Substitutions in a minibinder against Gp1.2

The site on Gp1.2 posed a mixed chemical problem. A binder had to satisfy the backbone hydrogen bonds of an exposed strand edge while covering neighbouring helices, where nonpolar side chains lay among amides and positive charges. The structures and binding outcomes described here are all predictions, with no experimental measurements behind them.

Target sequence: MGRLYNGNLNDFKAACNRLYQLDFAVIAVEQEGSPNIKATMYLRIEDRTGRIVVQEEIHHCDEDVLYNMCTDWLNRMYDQLKDWK

Starting binder sequence: LSEKEIAKLLISAFKKNMPRIKEHVSESLKRAGASPDGIDISKAEVVEVDGNNVVFKVTNDVYIILSLDGNGIFMFIFIPTPGRKHIFNYKA

Co-folded model of the target and the binder:
Amino acid sequence: MGRLYNGNLNDFKAACNRLYQLDFAVIAVEQEGSPNIKATMYLRIEDRTGRIVVQEEIHHCDEDVLYNMCTDWLNRMYDQLKDWK
Amino acid sequence: LSEKEIAKLLISAFKKNMPRIKEHVSESLKRAGASPDGIDISKAEVVEVDGNNVVFKVTNDVYIILSLDGNGIFMFIFIPTPGRKHIFNYKA
Repeated sequence: MGRLYNGNLNDFKAACNRLYQLDFAVIAVEQEGSPNIKATMYLRIEDRTGRIVVQEEIHHCDEDVLYNMCTDWLNRMYDQLKDWK
Repeated sequence: LSEKEIAKLLISAFKKNMPRIKEHVSESLKRAGASPDGIDISKAEVVEVDGNNVVFKVTNDVYIILSLDGNGIFMFIFIPTPGRKHIFNYKA
């Protein structure tokens, strides 16, 4: 495993870390795709007590694009959730 | 800071925070449906240095990434299982 996942790792990590500044934890589960099945990322954001605040399911056949879509979603959730604080 | 200086800082942070890191690894394994028994993070090896990140391999099934950003040191725990990758984000 030369790289743990493809994509813009720094942007994805930065999006997760921004949510952490609001005391939200990101949990992601990637279901691998196959030639005829898109990969799926199951994303959820939890509060400090472990309750799921929001969740999403994102699909794409290109893993780099999938991670960029996940990053965009996380950044949108950051913008919504910062108003709750 | 250079990439080498960042890597030294992150490796030092890993060594200084092993009890907390072990706790997070244990919780992540349980949430991924795996047993935390027999996992020894003190034997982790650095397998990648990439910008502001250091990747530690504990086993084929447990990887820890420490990442430096402007708000501190953050941690990602990657647990590959058949057909899936589980990713947990914590603060180190």

The 92-residue binder paired its fifth strand with the target strand running through V26, A28 and E30, and laid the face of its sheet against the target helices. Each mutant was made from and compared with the baseline, meaning the best design up to that point.

S67N/R84P changed two binder strands. S67, in the third, had grazed target K13, while R84, in the fifth, had lain against target V29 and Q31 and hydrogen-bonded to Q31. The prediction was that, should the pair be adopted, the target would be held far more weakly. No reliable bound arrangement emerged. Proline lacks a backbone NH and may have distorted the pairing strand, although this mutant did not separate the two substitutions.

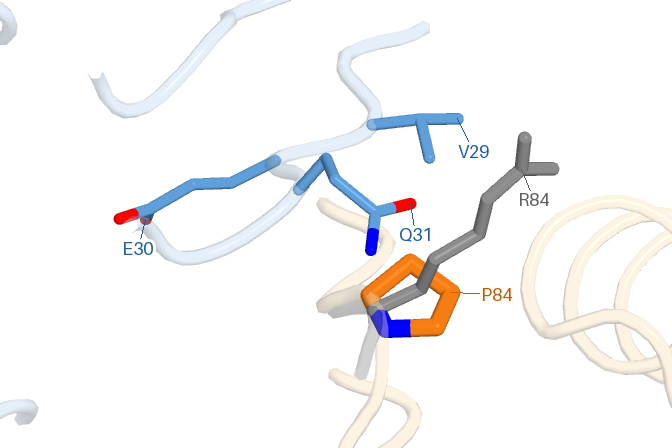
Binder R84P, with the old side chain in gray, the new one in orange and target V29, E30 and Q31 in blue. Dashes in these pictures mark polar contacts in a single prediction; the text counts only contacts that most of the models share.

I6V/I65E altered binder I6, a first-helix residue with no lasting target contact, and I65, which had rested on target L4 from the third strand. Checked in silico, it looked like a wash. V6 made no steady contact either, and E65 formed a salt bridge with target K13. That gain may have offset the loss of the L4 packing and of the links from binder N53 and K85 to target N10 and E63, respectively. Neither substitution was kept.

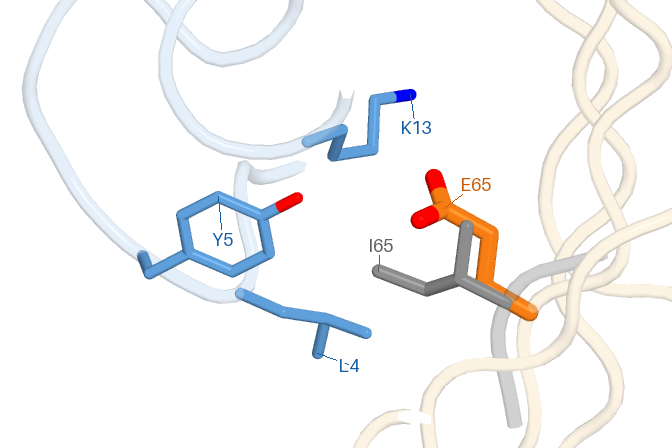
Binder I65E beside target L4, Y5 and K13.

G83S added a side chain in the binder loop before the fifth strand, where the glycine backbone had hydrogen-bonded to target Q31 and E32. It was likely a large setback for predicted binding. The mutant could not be placed on the target with confidence. Glycine allows backbone angles that other residues adopt poorly, and the loop may have needed them.

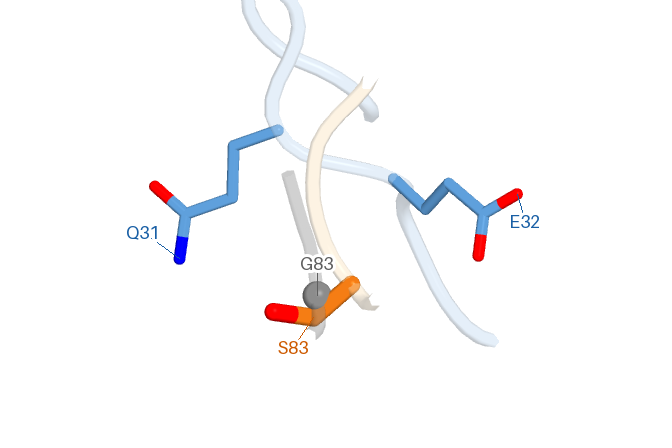
Binder G83S beside target Q31 and E32.

K91E reversed a charge at the far end of the binder's fifth strand, where lysine had leaned on target Y20. Once it was introduced, the modelled interaction weakened. E91 found no steady partner and the binder shifted, gaining a salt bridge to target R44 and packing at C16, but losing its salt bridge to target E46 and hydrogen bonds to N10 and Q21. A long cationic side chain probably suited the tyrosine ring better than a carboxylate did.

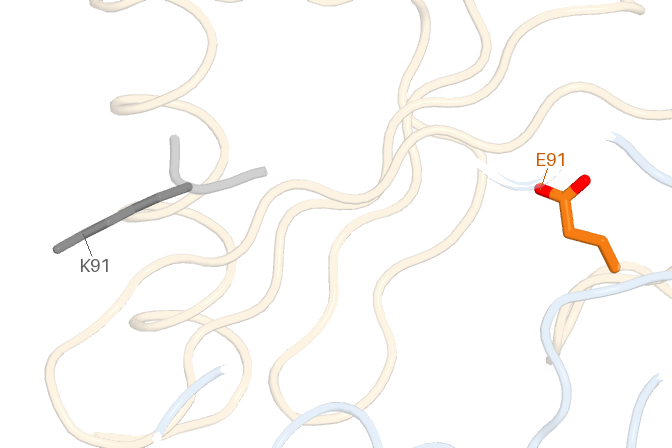
Binder K91E, with the old binder laid onto the new pose and no target residue near enough to draw.

I65E/F76E put two acids on the binder's sheet, where I65 had touched target L4 and F76, in the fourth strand, had covered target K13 and C16. Should both be adopted, the target was expected to be held far more weakly. No credible complex was obtained. Since I65E had been tolerated alongside I6V, the likelier cause was burying a charge in place of F76, or crowding two acids together.

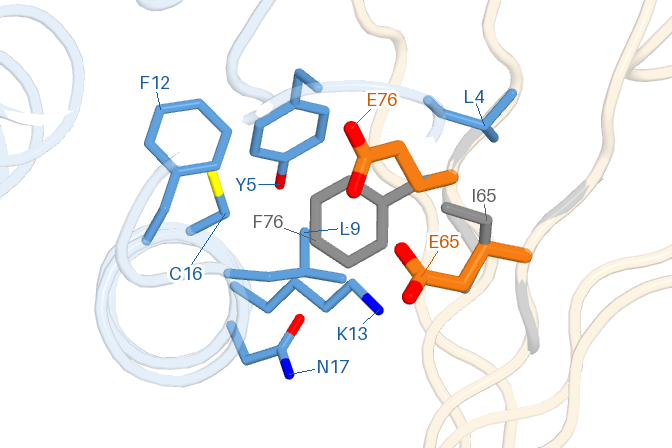
Binder F76E and I65E laid onto the earlier pose, near target L4, Y5, L9, F12, K13, C16 and N17.

R31W replaced an arginine in the binder's first helix that had formed a salt bridge with target E46 while sitting near the like charge of target R44. In silico, it looked like a severe downgrade. Tryptophan settled against target I27 and R44, and binder F78 reached target L9. The salt bridge was apparently worth more than the added packing and the relief from repulsion.

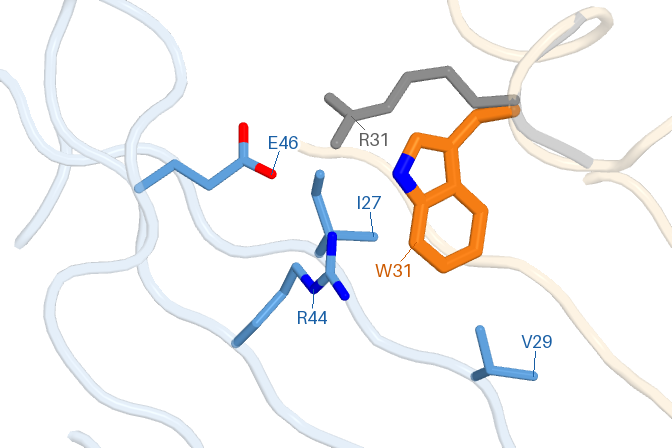
Binder R31W among target I27, V29, R44 and E46.

F76W/G83K enlarged both the binder ring over target K13 and C16 and the loop glycine bonded to target Q31 and E32. By prediction, it was likely a major setback. W76 lay against target K13 and N17, leaving C16, while K83 kept the backbone bond to E32 but not that to Q31. Given G83S, losing the glycine could have been enough, so the effect of the tryptophan remained uncertain.

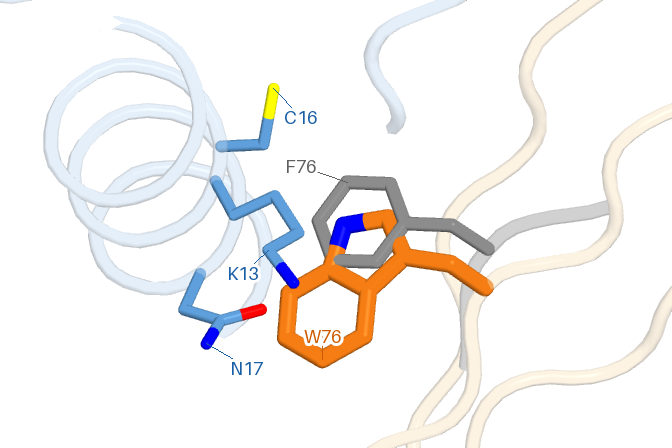
Binder F76W beside target K13, C16 and N17.

N53I/Y63G changed binder N53, which had hydrogen-bonded from the second strand to target N10 and K13, and Y63, which had covered target M1 and L4 from the third. Once the pair was introduced, the computed interaction weakened sharply. There was no dependable pose to inspect. Removing the amide, removing the ring or loosening the sheet with glycine could each have contributed.

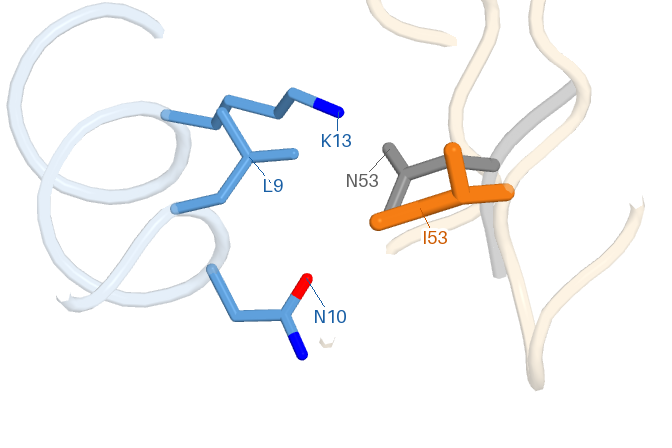
Binder N53I laid onto the earlier pose, near target L9, N10 and K13.

S67D placed an acid where the binder's serine had only brushed target K13. Should it be adopted, the predicted hold on the target would be much weaker. Aspartate did pack against K13 and form a salt bridge with it, but the binder sat in a different pose. These favorable-looking contacts did not explain the result.

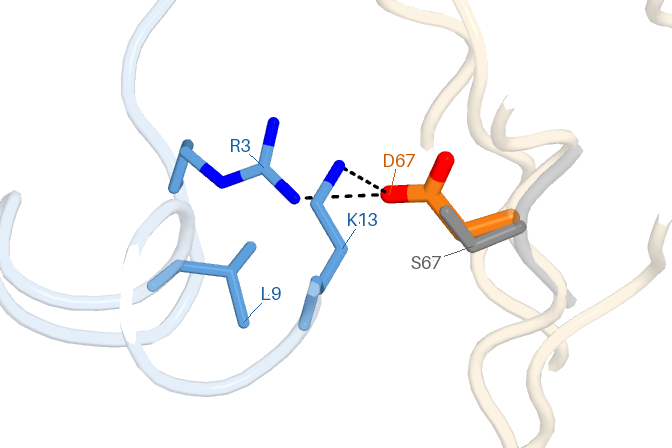
Binder S67D near target R3, L9 and K13, with the old binder laid onto the new pose.

F74V/F78L shrank two rings in the binder's fourth strand, F74 over target N17 and Y20, and F78 over target L4 and Y5. Checked computationally, it looked like a downgrade. V74 retained only N17 and L78 only L4, and binder N71 let go of target Q21. The smaller side chains probably covered the helices less fully, though their separate costs were unknown.

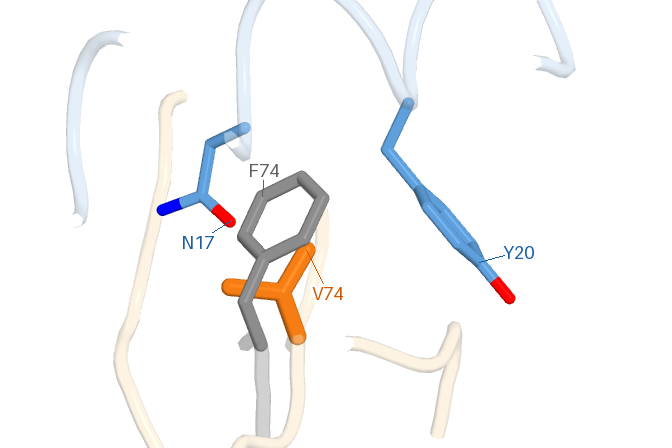
Binder F74V beside target N17 and Y20.

P80F replaced a proline in the binder's fourth strand that had made no consistent target contact. It was likely an improvement in predicted binding, and it became the baseline. F80 packed against target R3 and L4. In a nearby binder loop, N60 gained a backbone hydrogen bond and D61 a salt bridge to R3, while binder N53 lost its bond to target N10. The ring seemed to extend the nonpolar face and may have steadied the arginine for its polar partners.

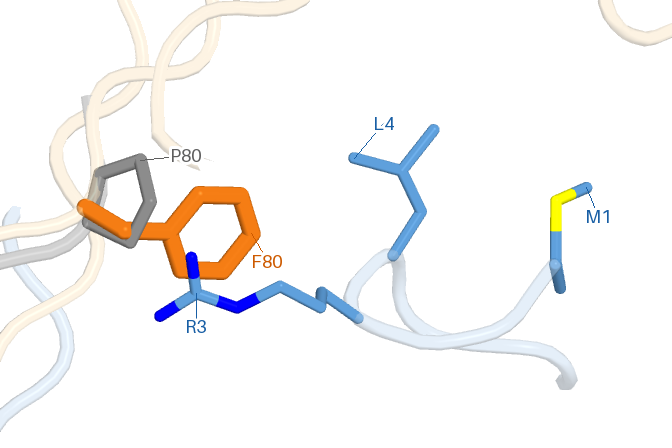
Binder P80F beside target M1, R3 and L4.

I65Y/F80D changed binder I65, now only skimming target L4 and K13, and the F80 ring on target R3 and L4. With both introduced, the modelled interaction weakened. Y65 reached target L9 and binder I87 met target Y67, but D80 scarcely touched target M1. Binder N60 and D61 released R3, and binder Y63 left L4. This suggested that the gain from F80 had been undone, although the tyrosine's share was not isolated.

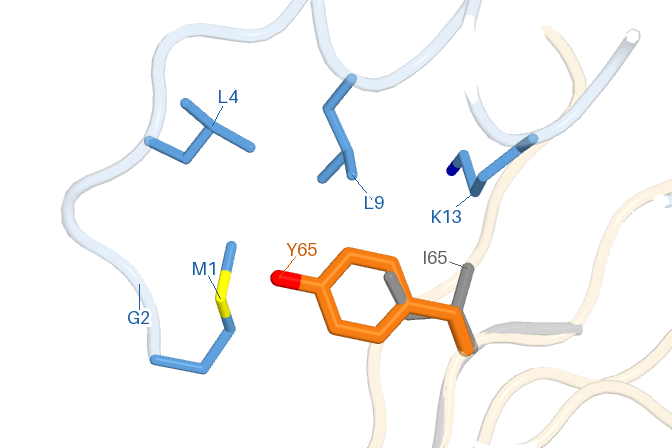
Binder I65Y among target M1, G2, L4, L9 and K13.

R84P/I87V altered the binder's pairing strand. R84 had engaged target V29 and Q31, and I87 had packed against target F12 and A28 while bonding to the A28 backbone. Were the pair adopted, the target was predicted to be held far more loosely. P84 made only glancing contact with target V29 through Q31, V87 kept just the backbone bond, and binder G83 lost its bonds to target Q31 and E32. Both mutants containing R84P had fared badly, which pointed to proline fraying this end of the strand without clearing the valine.

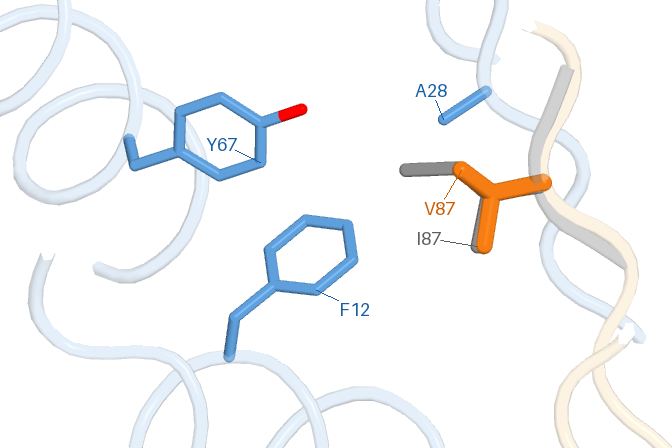
Binder I87V beside target F12, A28 and Y67.

K85Y replaced a binder lysine in the same strand that had lain along target E30, paired with its backbone and formed salt bridges with target E30 and E63. On an in silico check, it looked like a downgrade. Y85 kept the backbone pairing and pressed against target R3, which lost its contacts with binder N60, D61 and F80. Besides giving up the charge, the ring probably drew R3 away from those partners.

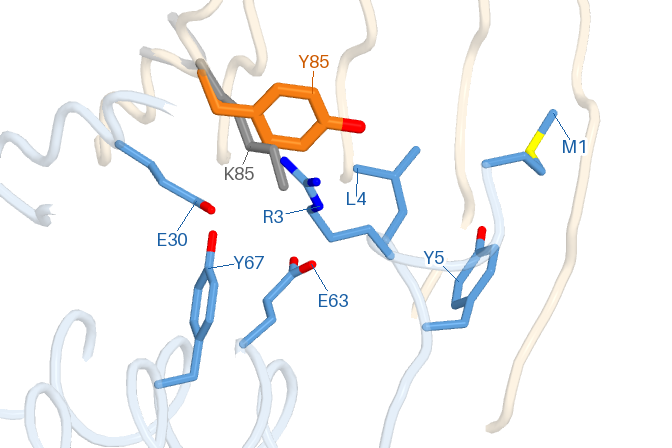
Binder K85Y among target M1, R3, L4, Y5, E30, E63 and Y67.

K91R exchanged the binder lysine resting on target Y20 for another long cation. It was likely a wash for computed affinity, and the baseline stayed unchanged. Arginine lay against Y20 as well, consistent with either residue supplying the reach and charge that glutamate had lacked.

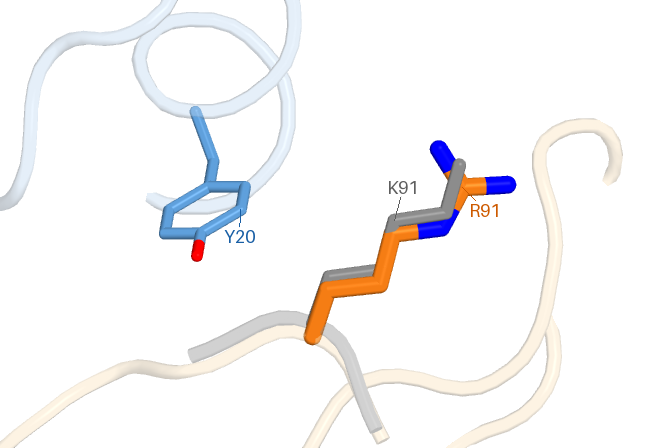
Binder K91R beside target Y20.

N53D converted the binder's second-strand amide, then hydrogen-bonded to target K13, into an acid of similar shape. Once it was introduced, the predicted interaction strengthened, and it joined P80F in the baseline. D53 formed a salt bridge with K13, and binder I87 gained packing against target Y67, while binder N71 lost its hydrogen bond to target Q21. The charge probably helped because this side chain was already placed to meet the lysine.

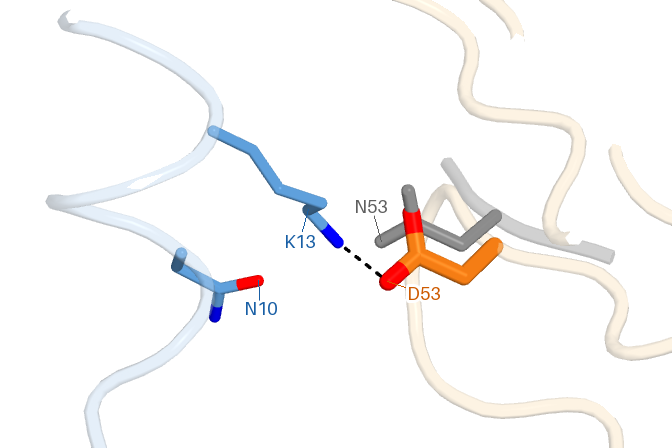
Binder N53D beside target N10 and K13.

D50K/S67N changed binder D50, a first-strand residue without a regular target partner, and S67, still at the edge of target K13. Checked in silico, it looked like an upgrade, and both substitutions were carried forward. K50 lay against target Y5, which also gained a hydrogen bond from binder D53 and packing from binder V55 and I65. N67 packed against K13 and hydrogen-bonded to target N17. These gains apparently outweighed binder K85 losing its packing on target E30 and its salt bridges to target E30 and E63. Neither substitution could be credited alone, but the result made proline the likelier problem in S67N/R84P.

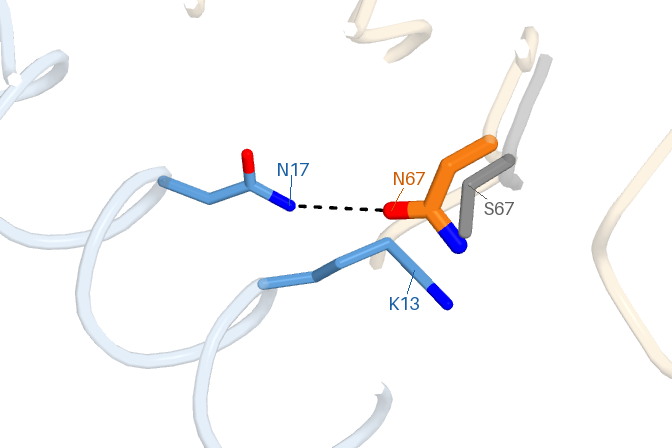
Binder S67N beside target K13 and N17.

F74Y added a hydroxyl to the binder ring that then spanned target N17, Y20 and Q21. Should it be adopted, the target was expected to be held about equally tightly, and it was not kept. Y74 still covered N17 and Y20 but traded packing against Q21 for a hydrogen bond. That bond may have offered little over the ones both groups could make with water.

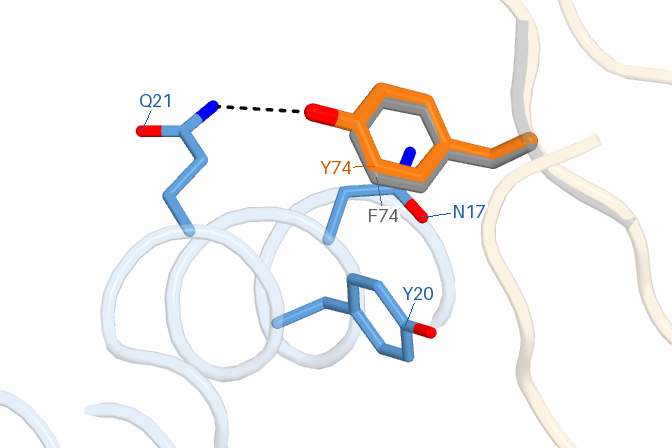
Binder F74Y beside target N17, Y20 and Q21.

The best design overall was D50K/N53D/S67N/P80F. It was predicted to bind far better than the starting binder, with a confidently modelled interface.

Final binder sequence: LSEKEIAKLLISAFKKNMPRIKEHVSESLKRAGASPDGIDISKAEVVEVKGNDVVFKVTNDVYIILNLDGNGIFMFIFIFTPGRKHIFNYKA

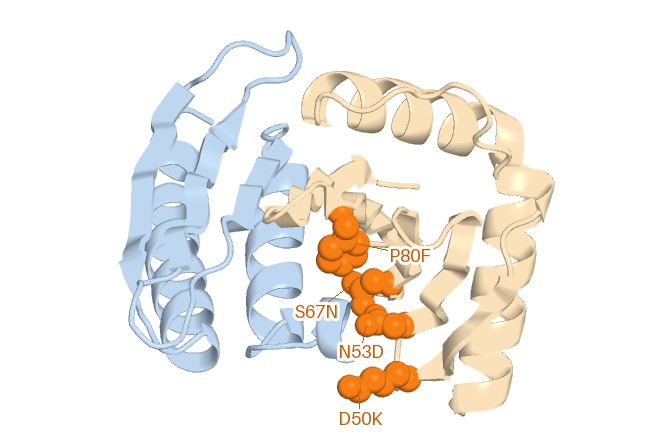
The whole final complex, with the target in pale blue, the binder in pale orange and the side chains that differ from the start as orange spheres.

Taken together, the predictions favored a binder with an undistorted strand and loop along target V26 to E32, with glycine at binder position 83, no proline at 84, lysine over tyrosine at 85, and I87 retained against target F12. Over the target helices they favored an aromatic fourth strand: phenylalanine or tyrosine at binder position 74 on target N17 and Y20, F76 on target K13 and C16, F78 on target L4, and F80 on target R3 and L4. The evidence for F76 and F78 came only from paired substitutions.

Around that face, the predictions favored binder R31 opposite target E46, binder D53 opposite target K13, lysine or arginine at binder position 91 on target Y20, and binder K50 and N67, tested together, at target Y5 and N17. They disfavored mutants that shrank the interface rings or placed acids at binder positions 67, 76, 80 or 91. A salt bridge to target K13 was not sufficient in itself, since it accompanied better predicted binding from binder position 53, little change from 65 and a large loss from 67.